Nanobody mutations and predicted binding to GlcG

The target is the bacterial protein GlcG.

Target sequence: MLTLDKARIIIAEAMKMGAAKGFKPLTIAVLDAGGALIALERADGSSRMRPDIAMGKANGAIAMGMGSRAIWQRAEQQPYFIQSMNALAKGVLVPVPGGVLVRGEGNVILGAVGITGDTSDNDEAAATAGIEAAGFTADGG

Starting nanobody, numbered sequentially rather than by an antibody scheme: QLQLVESGGGLVQAGGSMRLSCAASRNIINYFLGWHRQAPGKQRELVAKIIFGSTDYADSVKGRFTISRDNTKNTVYLQMNSLKVEDTAVYYCAAIDLMKSKEYWGQGTQVTVSS

All structures and binding outcomes here are computed predictions, not measurements.

1. The first template, or best design so far, is the starting nanobody, whose contacts are unknown because it cannot be placed reliably on GlcG. Does S101H, in CDR3, give it better affinity? Prediction: No, poorer affinity. The variant's placement is also uncertain, so no contact explains the drop.

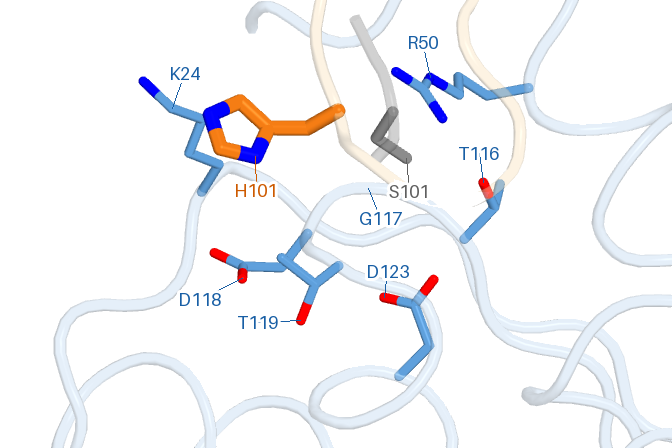
S101H near target R50, G117 and D118, with the old side chain gray, the new one orange and target residues blue. Each close-up shows one of several predicted models, with close polar atoms joined by dashes; some don't hold up in repeat predictions, and the text doesn't count them.

2. Binder S54 lies in CDR2, with no established partners. If the S54A variant were made, would it lose grip on the target? Prediction: No, its modelled grip stays about the same. The binding mode remains unresolved, and serine is kept.

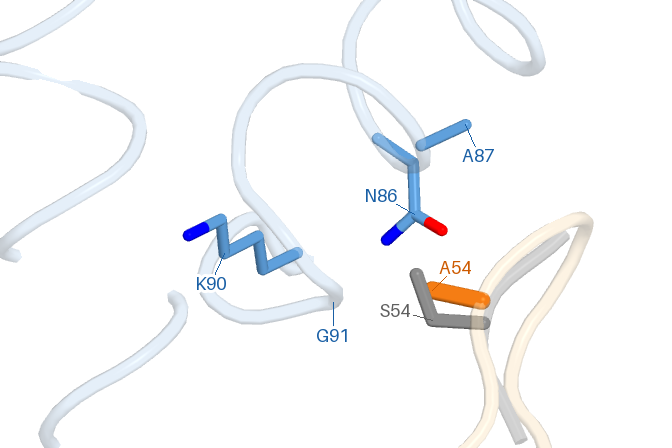
S54A beside target N86, A87, K90 and G91.

3. Binder S101 still has no assignable contacts. What happens to affinity when S101R is introduced? Prediction: Affinity falls. No dependable structure emerges, though the similar result with histidine suggests that large side chains fit poorly here.

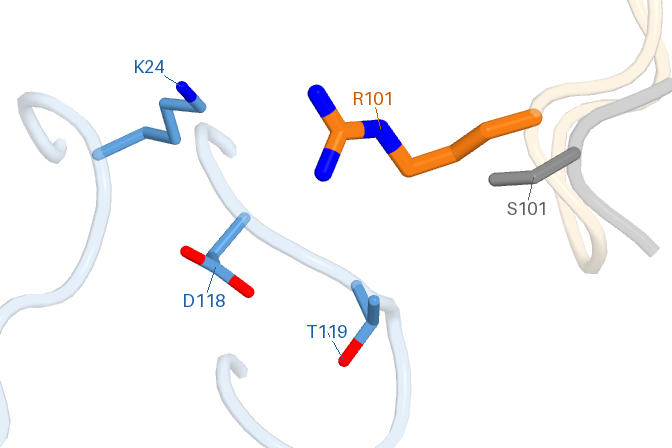
S101R near target K24, D118 and T119, with the old binder laid onto the new pose.

4. Binder I51 and G53 sit in CDR2, their partners unknown. True or false: with I51L+G53T, the binder no longer binds as well as the template. Prediction: False; it is expected to bind better. A defined binding mode appears, with L51 grazing target N86, L93 and V94, and T53 grazing target A87. Such light contacts hint at an effect on loop shape, and neither mutation can be credited alone. This variant becomes the template.

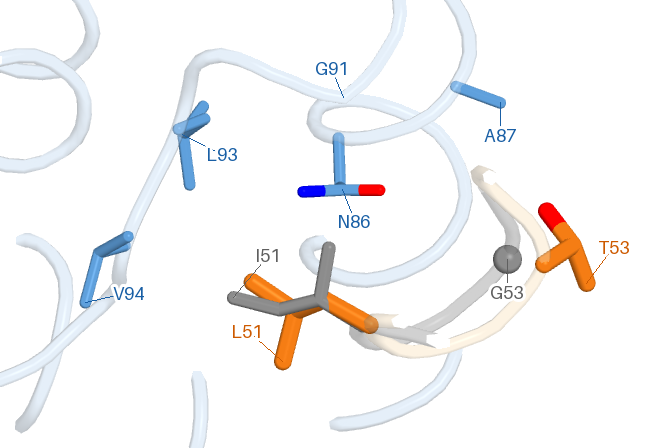
I51L+G53T beside target N86, A87, L93 and V94.

5. Binder M99, in CDR3, rests against target W72, V96, P97 and S120, and its backbone hydrogen-bonds to S120. Does M99K give better affinity than the template has? Prediction: No, about equal affinity. Lysine keeps these contacts apart from the packing against S120, while binder L98 loses its backbone bond to that serine. Lysine's flexible hydrocarbon stem probably stands in for methionine. The template keeps M99.

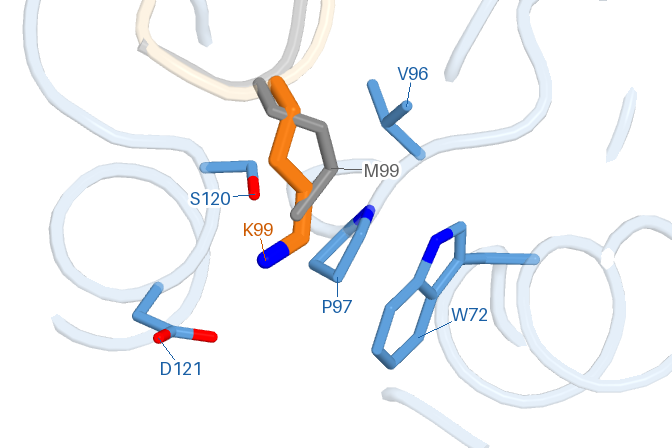
M99K among target W72, V96, P97 and S120.

6. Binder F32, in CDR1, lies against target M49, D52 and I53. Would the F32H variant lose grip? Prediction: Yes, its modelled grip loosens greatly. The nanobody no longer settles into a clear position. In this template, it may depend on the nonpolar phenyl ring covering target M49 and I53.

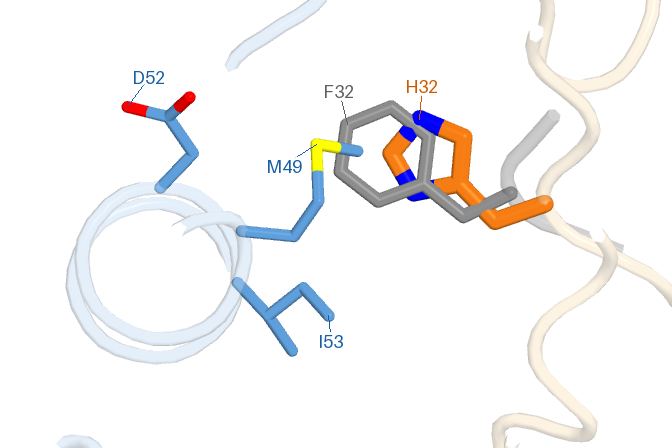
F32H beside target M49, D52 and I53.

7. Binder S101 hydrogen-bonds to target R50 through both backbone and side chain, and nestles against target G117 and D118, bonding to their backbones. What happens to affinity with S101N? Prediction: Affinity holds roughly steady. Asparagine still bonds to R50 and G117 and touches D118, which may be enough to replace serine. Elsewhere, binder K49 gains contact with target M49, while binder F32, S54 and I96 lose links to target D52, G91 and I53, respectively. The template is unchanged.

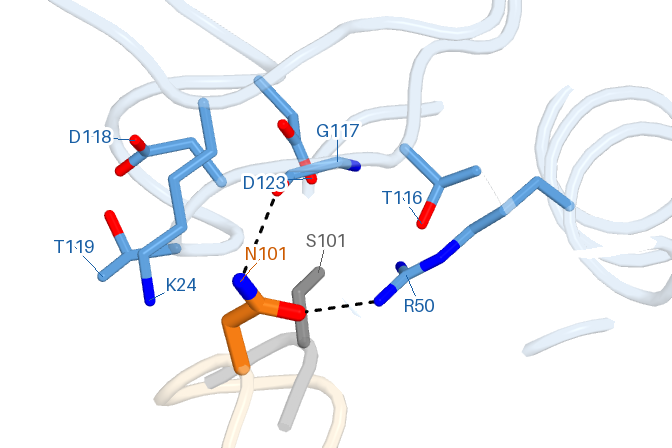
S101N near target R50, G117 and D118.

8. Binder L98, in CDR3, fits against target I53, V94 and V96, and its backbone bonds to target S120. True or false: with L98S, the binder no longer binds as well as the template. Prediction: True, it is expected to bind less well. Its placement becomes uncertain, plausibly because small, polar serine cannot cover this hydrophobic patch. Leucine stays.

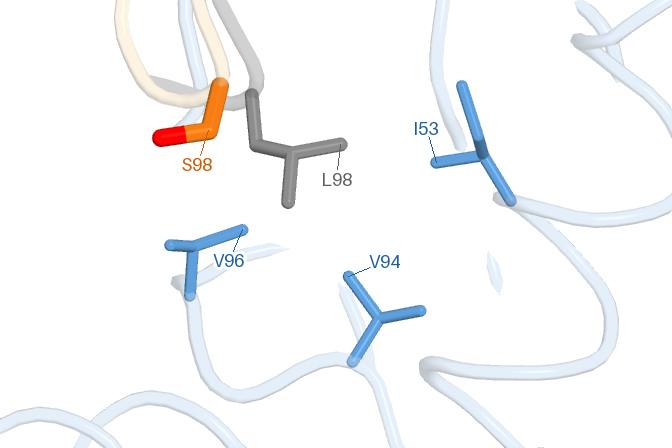
L98S facing target I53, V94 and V96.

9. In CDR3, binder I96 contacts target M49 and I53, while binder K100 only brushes target K24, D118 and T119. Does I96L+K100R improve on the template's affinity? Prediction: No, poorer affinity. The new contacts cannot be assigned. Leucine's different branching or arginine's bulk could be responsible, and neither mutation is kept.

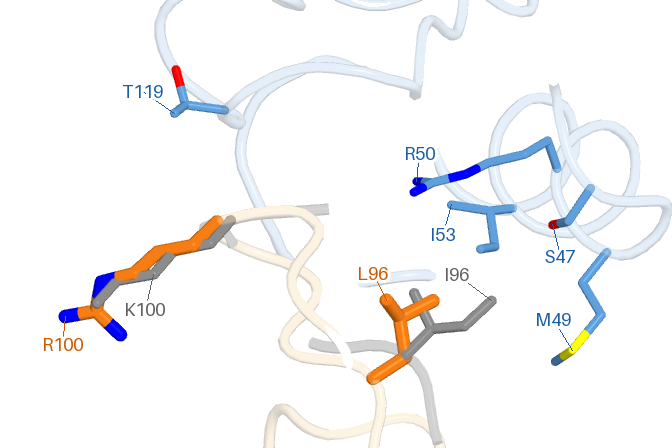
I96L+K100R with target M49, R50, I53 and T119.

10. Binder I96 leans on target M49 and I53, and binder S101 bonds to target R50, G117 and D118. If I96V+S101A were made, would it lose grip? Prediction: No, its modelled grip stays about the same. Valine keeps both partners, and alanine touches G117 and D118 without serine's hydrogen bonds. Bonds from binder S54 to target G91 and from binder M99 to the target S120 side chain also disappear. The hydroxyl at 101 seems dispensable, unless valine compensates. The template stands.

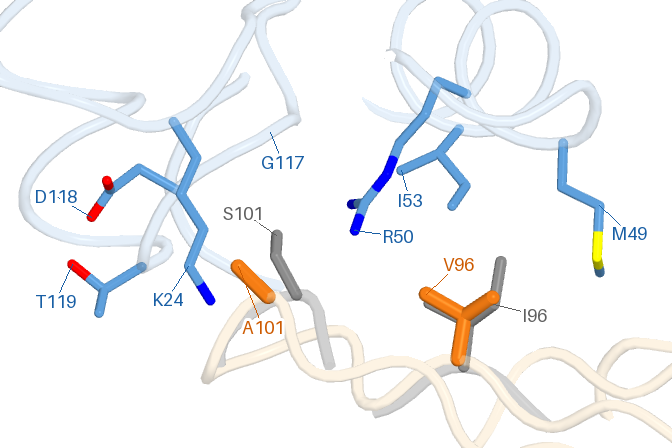
I96V+S101A with target M49, R50, I53, G117 and D118.

11. Binder M99 lies among target W72, V96 and P97, its backbone bonded to target S120. What happens to affinity when M99F is introduced? Prediction: Affinity falls. The variant has no reliable binding mode and is dropped. Since lysine is tolerated, this site probably suits a slender, flexible chain better than a rigid ring.

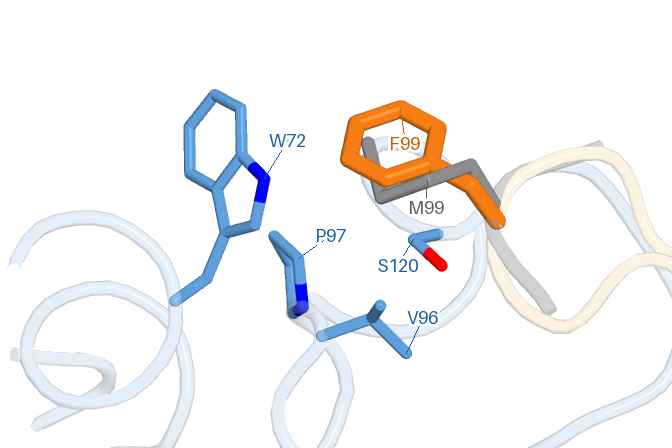
M99F among target W72, V96, P97 and S120.

12. Binder S101 still bonds to target R50, G117 and D118. True or false: with S101G, the binder no longer binds as well as the template. Prediction: False; it is expected to bind better. Glycine retains only the backbone bond to R50. Binder I96 now reaches R50 too, and the backbone of binder R44 bonds to target R48, although binder S54 releases target G91. Removing the side chain may let CDR3 settle more comfortably. This variant becomes the template.

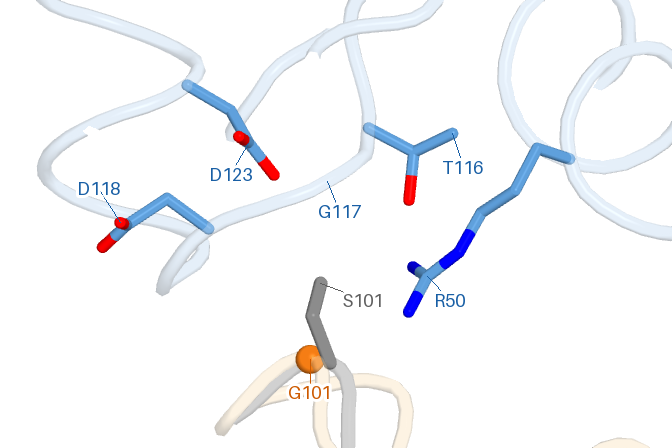
S101G near target R50, G117 and D118.

13. In this template, binder F32 still rests on target M49, D52 and I53. Does F32H give better affinity here? Prediction: Yes, better affinity. Histidine keeps those neighbors and adds hydrogen bonds to D52 and the M49 backbone, which likely helps. Binder L46 and K49 gain contacts with target R48, and binder L51 with D52, while binder F52, S54 and L98 lose contacts with target Q83, N86 and V96, respectively. Only S101G separates this from variant 6, so histidine's benefit depends on that mutation, perhaps through altered seating of the nanobody. H32 is carried forward.

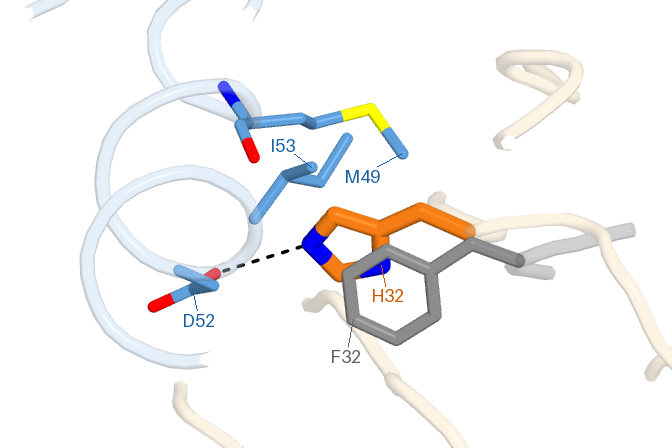
F32H alongside target M49, D52 and I53.

14. Binder G101 bonds to target R50 through its backbone. Would the G101K variant lose grip? Prediction: Yes, its modelled grip loosens sharply. No trustworthy placement remains, and glycine stays. As with arginine earlier, a long, positive side chain probably crowds the site and may be repelled by R50.

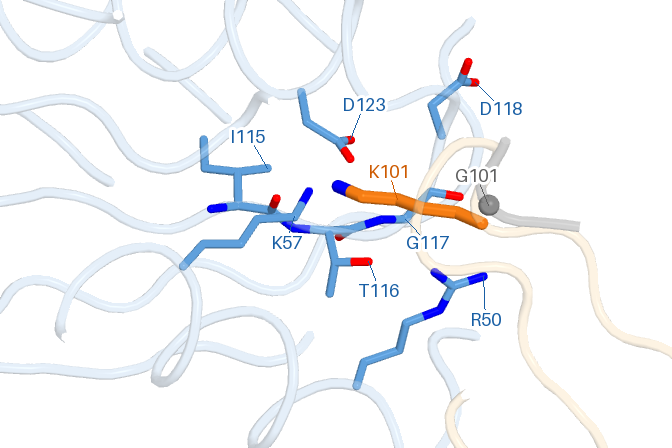
G101K near target R50, K57, D118 and D123, with the variant laid onto the earlier design's pose.

15. Binder K100 makes only glancing contact with target D118 and T119. What happens to affinity with K100S? Prediction: Affinity rises. Serine touches the same residues just as lightly, while binder F52 gains contact with target G91. The local contacts do not explain the gain. The mutation is kept.

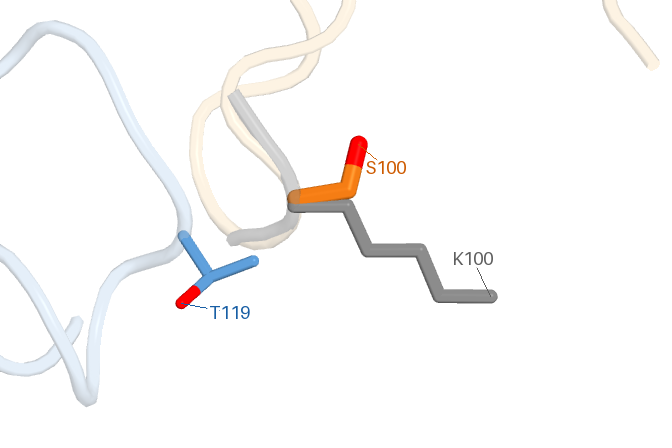
K100S beside target T119.

The best design is variant 15, which carries F32H+I51L+G53T+K100S+S101G. It has a confidently modelled interface and is predicted to bind far better than the starting nanobody.

Final sequence: QLQLVESGGGLVQAGGSMRLSCAASRNIINYHLGWHRQAPGKQRELVAKILFTSTDYADSVKGRFTISRDNTKNTVYLQMNSLKVEDTAVYYCAAIDLMSGKEYWGQGTQVTVSS

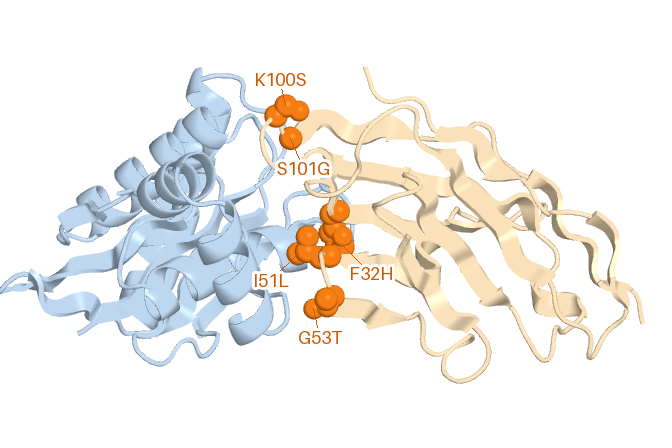
The whole final complex, with the target pale blue, the binder pale orange and side chains that differ from the start as orange spheres.

Against GlcG, the predictions favor a CDR3 with aliphatic side chains at its core: binder I96 against target M49, R50 and I53, binder L98 against target I53 and V94, and a flexible chain such as binder M99 against target W72, V96 and P97. Backbone hydrogen bonds tie this loop to target S120 and R50, and binder E103 forms a salt bridge with R50. Of the residues tried, glycine is favored at binder position 101, serine at 100, and histidine at 32 once G101 is present.

Around that core, the predictions favor the CDR2 pair L51 and T53. Binder K49 forms a salt bridge with target D52, binder F52 covers target N86, G91, V94 and P95, and framework H36 and L46 meet target M49 and R48, though no variant tests these residues. The predictions disfavor histidine, arginine or lysine at binder position 101, serine at 98, phenylalanine at 99, the pair I96L+K100R, and H32 while serine remains at 101.